# Mutational analysis of a minibinder against an SGNH hydrolase-type esterase domain

The target is an SGNH hydrolase-type esterase domain-containing protein, and the sequence used may cover just one domain of it.

Target sequence: RGSKHHSSVPIKTLNRFSPLSEAPTEKPDESALVISDSIVQNVKIETPATIVQCLPGARAPDILANLKVLANAKRKYSKIVIHASANDVRLRQSEITKNNIKEVCELASMMSDTVICSGPLPAYRGDEIHSRLSSLNGWMSKWCPQNNIGFIDNWTSFWGRPDLLKRDGLHPSWGGAALLSRNMAHSLRVCT

The starting design is a 63-residue minibinder that meets the target with two helices.

Starting sequence: MSEEIIDAIFEVMEKYGRRFSRIDRRMDENGAPEEVIEELEAAMDSFMESAFNLIEIIEEADQ

The predicted pose of the binder on its target:
């Protein structure tokens, strides 16, 4: 329920996805989950049925905390997609970031048979941030397959196309949201 | 069959989304009235929502 999109309003602002299902054990494996910071705010995936949980400002520890709440509510998902973002590389703590992502994937694996990492987008926020995102993408592209974690390569499809990002050089534009939605939907259909 | 059509719709969304983002930027850089910029953005948001809804309809019909 926490996904953001441009439909007509009932109630859009309650910050985090909070209306927990009244009967969470009722549908353990039907929905996929996408969980990320604001990069996914305009992502929409209809098939398979997908909950997009957008946590503005989140880093991997924040995603972990949210997954713990869902796990304590006994939520299970057909597949879980975790998106790494620029927020995770803003601090110069690459080994801590890698360990945090591993911890998120470990918990997600207890809540789903299929866990996928969505790789970072190239940002146009300066060479240092770009280099850190490139390094993170490189690590994830190798670590994920070696550990039975799916990997979505967003780097190649977004590379060299700054108009797929908004003027902040960070968040997807209209075209970027379409491409990210397509990349995630494709992975959700083909990963087992 | 519907996967190819859905991919084509995504390609249209991506292509025209990029074009309208460039138009939006150029209008802002040239000092276009904020109301005109907002109207473009609302139209584009509506187009994106309609395209996602079309994808959903195609996927459901394939069920």
């Amino acid at each position: 329920r926490g996904s953001k999109h441009h439909s007509s309003v009932p109630i859009k602002t309650l910050n985090r996805f909070s209306p927990l299902s009244e009967a969470p054990t009722e549908k353990p494996d039907e929905s996929a989950l996408v969980i990320s910071d604001s990069i996914v705010q305009n992502v929409k995936i209809e098939t398979p049925a997908t909950i997009v949980q957008c946590l503005p400002g989140a880093r991997a520890p924040d995603i972990l905390a949210n997954l713990k709440v869902l796990a304590n509510a006994k939520r299970k998902y057909s597949k879980i997609v975790i998106h790494a973002s620029a927020n995770d590389v803003r601090l110069r703590q690459s080994e801590i970031t890698k360990n945090n992502i591993k911890e998120v994937c470990e918990l997600a694996s207890m809540m789903s048979d299929t866990v996928i990492c969505s790789g970072p987008l190239p940002a146009y926020r300066g060479d240092e941030i770009h280099s850190r995102l490139s390094s993170l993408n490189g690590w994830m592209s190798k670590w994920c397959p070696q550990n039975n974690i799916g990997f979505i390569d967003n780097w190649t499809s977004f590379w060299g196309r700054p108009d797929l990002l908004k003027r902040d050089g960070l968040h997807p534009s209209w075209g970027g949201a379409a491409l990210l939605s397509r990349n995630m939907a494709h992975s959700l259909r083909v990963c087992t | 069959m519907s996967e190819e059509i859905i991919d084509a719709i995504f390609e249209v969304m991506e292509k025209y989304g990029r074009r309208f983002s460039r138009i939006d930027r150029r209008m802002d850089e040239n000092g276009a009235p904020e109301e005109v910029i907002e109207e473009l953005e609302a139209a584009m948001d509506s187009f994106m929502e309609s395209a996602f809804n079309l994808i959903e309809i195609i996927e459901e019909a394939d069920q």

The site comprises the target's helical residues P162 to L164 and a helical stretch including W174, A178, L179, S181 and R182. Loops contribute K44, E46, T47, R161 and R167, among others.

All structures and binding effects described here are inferred by computation, not observed in experiments. Each mutant is built from, and compared with, the best design so far, termed the incumbent.

## 1. E59K

The E59K mutant is predicted to be a worse binder than the incumbent. In helix 2, E59 hydrogen-bonds to target T47, including its backbone, whereas K59 finds no lasting partner. Lysine cannot accept hydrogen bonds as a carboxylate does, which probably loosens this end of the interface despite new polar contacts from helix 1.

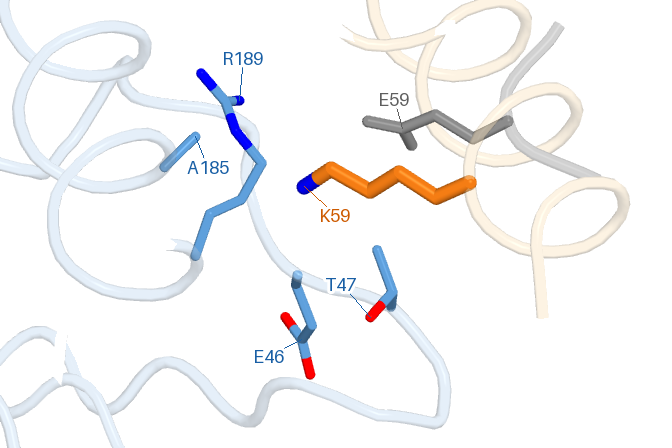
E59K near target E46 and T47, with the old side chain in gray, the new one in orange and target residues in blue. Here and below, any dashes link polar atoms that lie close in one sampled model; the text follows the consensus of the predictions, so the two can differ.

## 2. D7L

With D7L, the binder is expected to bind the target less avidly. In helix 1, D7 only grazes target R182. Leucine rests against that arginine, but binder E11 loses its salt bridge to it, so the new contact seems to cost more than it returns.

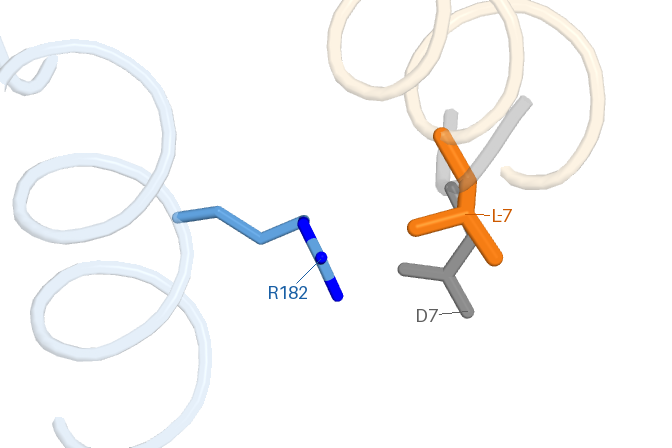
D7L beside target R182.

## 3. E14D

The E14D mutant is predicted to show far weaker binding than the incumbent. E14, in helix 1, lies against target A178 and L179 and forms a salt bridge with R182. With aspartate, no reliable binding mode emerges. The shorter side chain may bring its charge too close to this nonpolar patch while covering less of it.

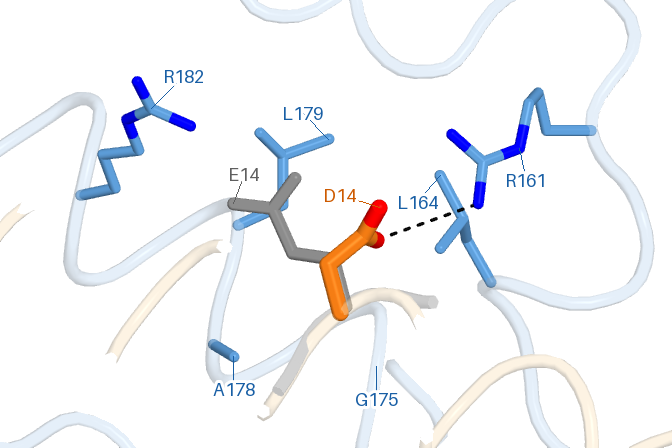
E14D among target A178, L179 and R182.

## 4. E14I

The E14I mutant's predicted binding far outperforms the incumbent's, and the mutation is carried forward. Isoleucine keeps the contacts with target A178 and L179 and gives up the salt bridge to R182. The position apparently rewards hydrophobic burial more than charge pairing.

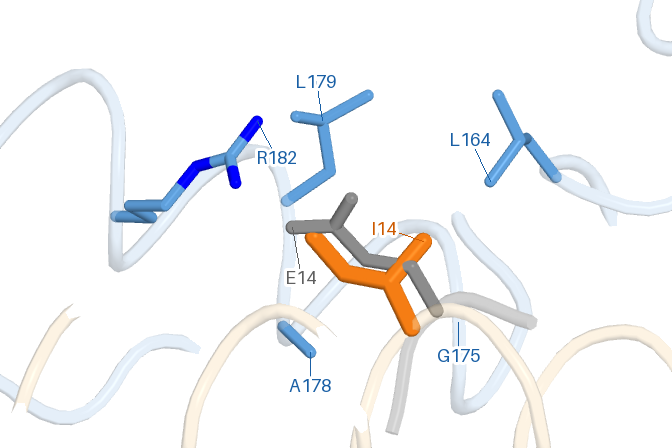
E14I among target A178, L179 and R182.

## 5. D7E, F10Y and M44G

The mutant combining D7E, F10Y and M44G is modelled as a better binder and becomes the incumbent. The longer E7 reaches target R182 to form a salt bridge, while Y10, also in helix 1, retains the phenylalanine's contacts with S181 and R182. In helix 2, glycine removes most of the contact that M44 makes with target W174. This comparison cannot apportion the gain.

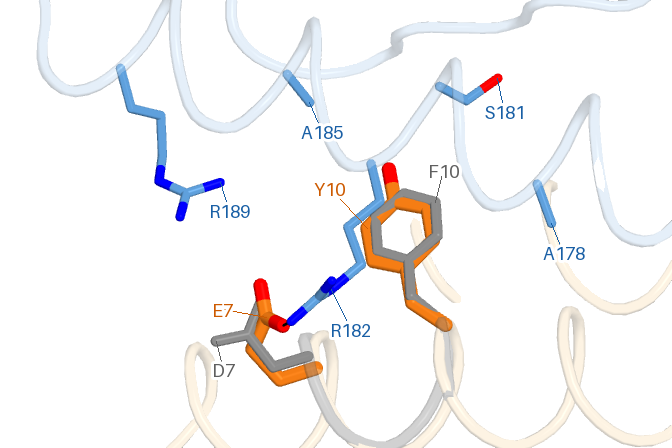
F10Y and D7E near target S181 and R182.

## 6. I37F

With I37F, the binder is predicted to bind more avidly, and this mutant takes over as incumbent. I37, in helix 2, has no persistent target contact, and F37 merely brushes target R167. The benefit may be indirect: binder S21 and R25 gain hydrogen bonds to the backbone of target D163 and K166, respectively, and binder D24 moves from W174 to R167.

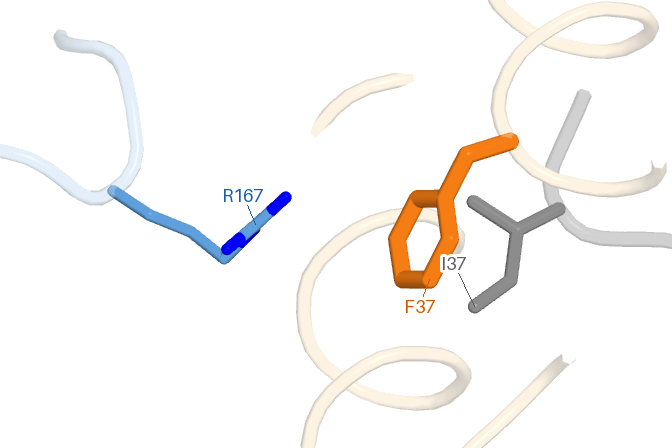
I37F near target R167.

## 7. I14T, R18L and M48F

The I14T, R18L and M48F mutant is expected to bind far more weakly than the incumbent, and its placement on the target is uncertain. Threonine makes position 14 more polar, leucine cannot keep R18's salt bridge with target D163, and a rigid ring replaces the flexible M48 against target W174 and A178. Any of these could contribute.

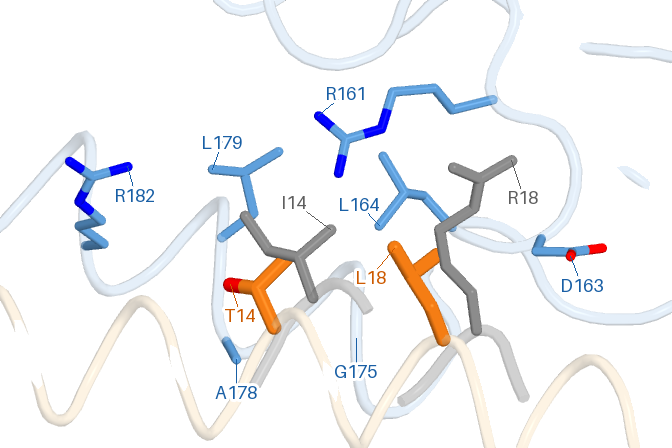
R18L and I14T near target D163, L164, A178 and L179.

## 8. M48H

The M48H mutant's computed binding falls far short of the incumbent's. In helix 2, M48 lies against target W174 and A178. Histidine keeps W174, exchanges A178 for A177 and hydrogen-bonds to the backbone of target N42. That bond seems poor compensation for putting a polar ring on a hydrophobic surface.

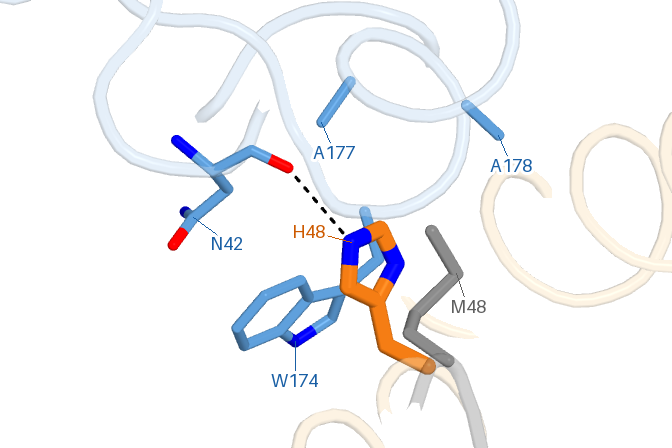
M48H among target N42, W174, A177 and A178.

## 9. F52Y, E56N and Q63S

The F52Y, E56N and Q63S mutant is predicted to be about as good a binder as the incumbent, which stays. Y52 keeps its contacts with target K44 and S181 and adds a hydrogen bond to S181. N56 removes a like-charge pairing with target E46, and the terminal S63 loses a faint contact with T47. Binder L40 gains contact with target W174, while M48 loses A178. These changes may be individually small or may cancel.

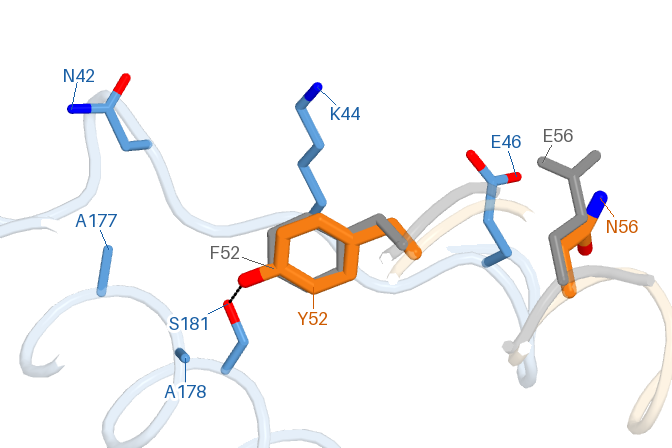
F52Y and E56N near target K44, E46 and S181.

## 10. F20Y

With F20Y, the binder is expected to bind far less avidly. Either ring at this helix 1 position sits against target W174, but binder S21 trades its hydrogen bond to target S173 for one to the L165 backbone. The added hydroxyl may be hard to accommodate, although the contacts do not explain so large a loss.

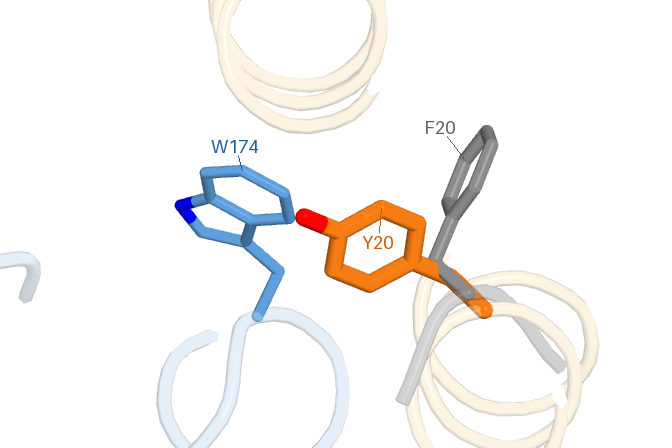
F20Y against target W174.

## 11. G17S

The G17S mutant is predicted to show much weaker binding than the incumbent. G17, in helix 1, lightly touches target W174 and G175. Serine presses on W174, and binder R25 loses its hydrogen bond to the target K166 backbone. Even a small side chain may prevent the helix from seating closely.

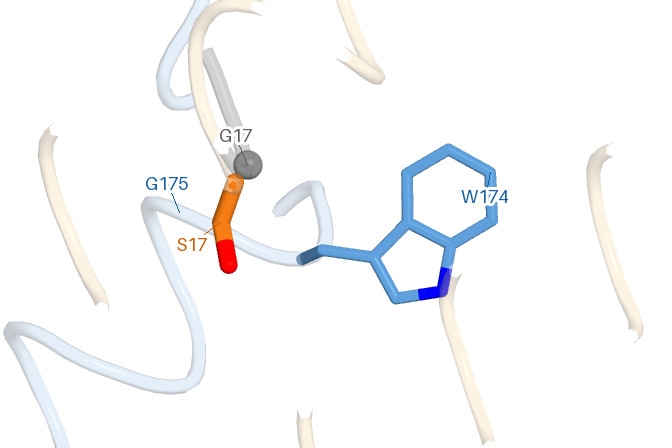
G17S beside target W174 and G175.

## 12. I14H, F37H and Q63K

In predicted binding, the I14H, F37H and Q63K mutant greatly underperforms the incumbent, and no dependable complex emerges. Histidines replace I14, against target A178 and L179, and F37, near R167, while lysine replaces a glutamine that grazes T47. A polar ring at position 14 is a plausible cause, but it is not isolated.

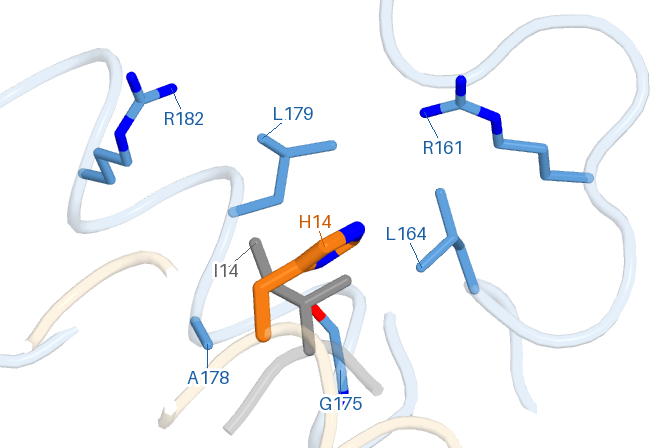
I14H among target A178, L179 and R182.

## 13. Y10I, M48H and F52Q

The Y10I, M48H and F52Q mutant is modelled as a far worse binder, with no well-defined orientation. It removes the aromatic rings that meet target R182 (Y10) and K44 and S181 (F52). Because M48H is already very damaging alone, little can be concluded about the other two mutations.

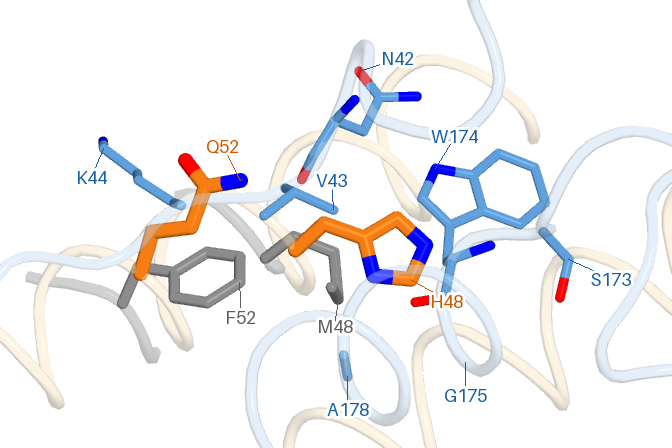
M48H and F52Q near target K44, W174 and A178, with the mutant laid onto the earlier design's pose.

## 14. I14E, F37I and G44M

With I14E, F37I and G44M, the binder is predicted to bind far less avidly. All three restore starting residues. E14 regains its salt bridge with target R182 and M44 its contact with W174, but I37 no longer reaches R167, and binder S21 loses its hydrogen bonds to target D163 and S173. The loss agrees with the earlier individual gains from E14I and I37F.

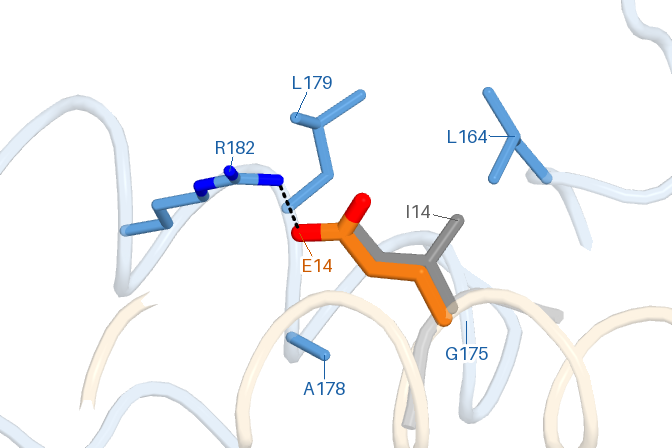
I14E among target A178, L179 and R182.

## 15. E7D

The E7D mutant is expected to show binding on par with the incumbent, which is retained. The shorter aspartate loses the salt bridge and only skims target R182. The gain in mutant 5 therefore probably owes more to F10Y, M44G or both.

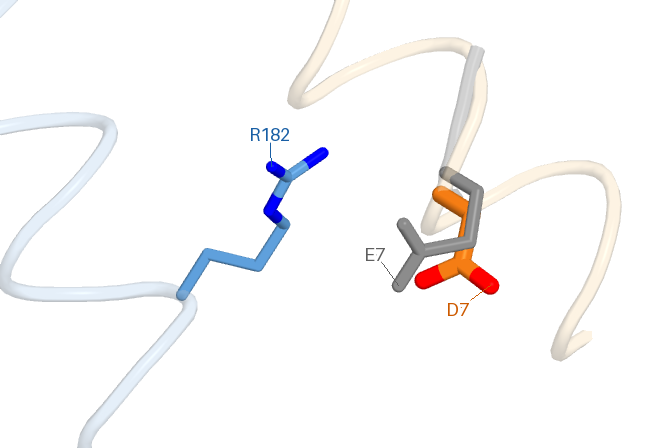
E7D beside target R182.

## 16. E7G

The E7G mutant's predicted binding parallels the incumbent's, and E7 stays. Glycine abandons target R182 altogether, again suggesting that this salt bridge is dispensable. The penalty for D7L thus more likely reflects interference by leucine than loss of the acid.

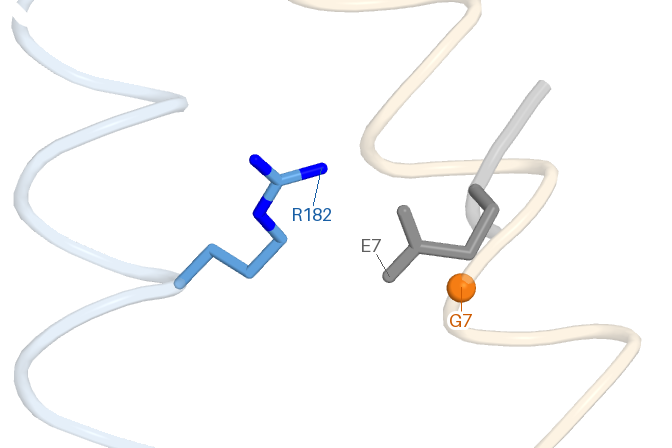
E7G near target R182.

## 17. G44Y

The G44Y mutant is expected to be a far worse binder than the incumbent. Where glycine hardly meets target W174, tyrosine lies against it and hydrogen-bonds to its backbone, but the binder shifts. Binder E3 and E7 gain hydrogen bonds to target H186, while M13 loses contact with A178, and R18 and S21 lose contacts with D163. The bulky ring seems to lever helix 1 out of place.

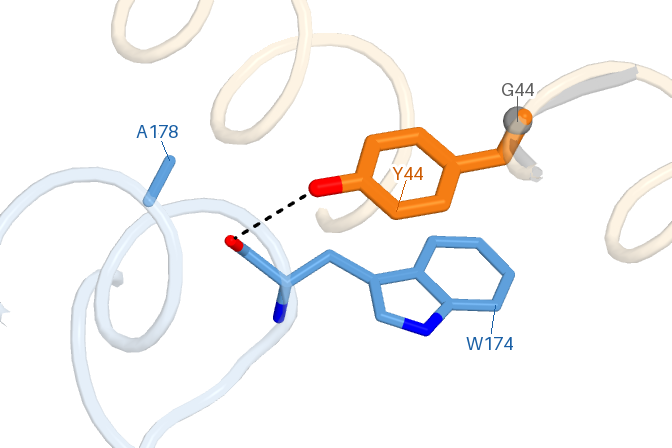
G44Y near target W174 and A178, with the old binder laid onto the new pose.

## 18. L40M

With L40M, the binder is predicted to bind much as before, and the incumbent stands. Both side chains at this helix 2 position only brush target W174, and the loss of binder E41's contact with that tryptophan has little apparent effect.

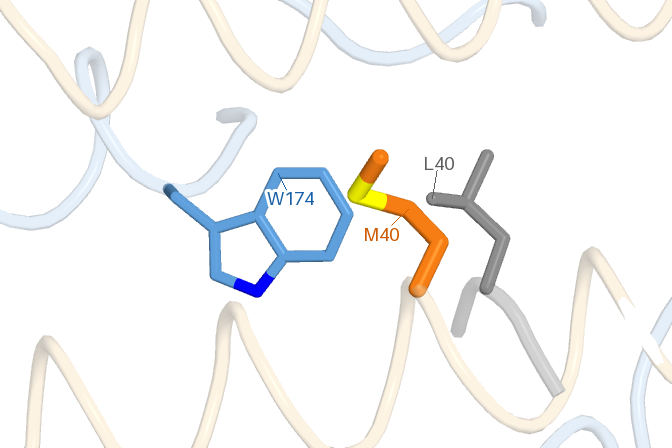
L40M near target W174.

## The best design and what the target favors

The best design is mutant 6, which carries D7E, F10Y, E14I, I37F and M44G. It is predicted to bind far better than the starting design, through a confidently modelled interface.

Final sequence: MSEEIIEAIYEVMIKYGRRFSRIDRRMDENGAPEEVFEELEAAGDSFMESAFNLIEIIEEADQ

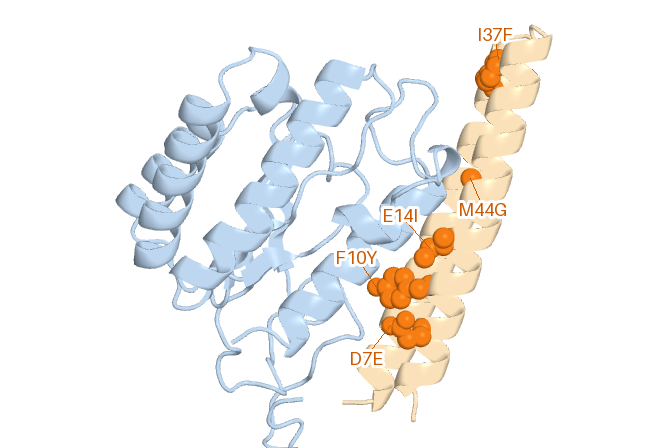
The whole final complex, with the target in pale blue, the binder in pale orange and side chains that differ from the start as orange spheres.

The predictions favor a closely fitted hydrophobic center. Binder position 14 is best served by isoleucine against target A178 and L179, and position 48 by methionine against W174 and A178. Around target W174, they favor phenylalanine at position 20 and glycine at 17, and the best design also has glycine at 44. Phenylalanine at 37 helps, perhaps indirectly.

Polar contacts surround this center. Binder R18 and R22 pair with target D163, and D24 and D28 with R167, while S21 and R25 hydrogen-bond to the target backbone, although none of these is tested alone. Binder Y10 and E11 meet target R182, and F52 meets K44 and S181. The predictions prefer glutamate to lysine at position 59, beside target T47, whereas position 7 tolerates glutamate, aspartate or glycine, and position 40 leucine or methionine.

They disfavor leucine at position 7, acidic residues at 14, histidine at 48, a hydroxyl at 17 or 20, and a bulky ring at 44. On this target, an added hydrogen bond or salt bridge seems rarely to repay a disturbance of the fit around W174, A178 and L179.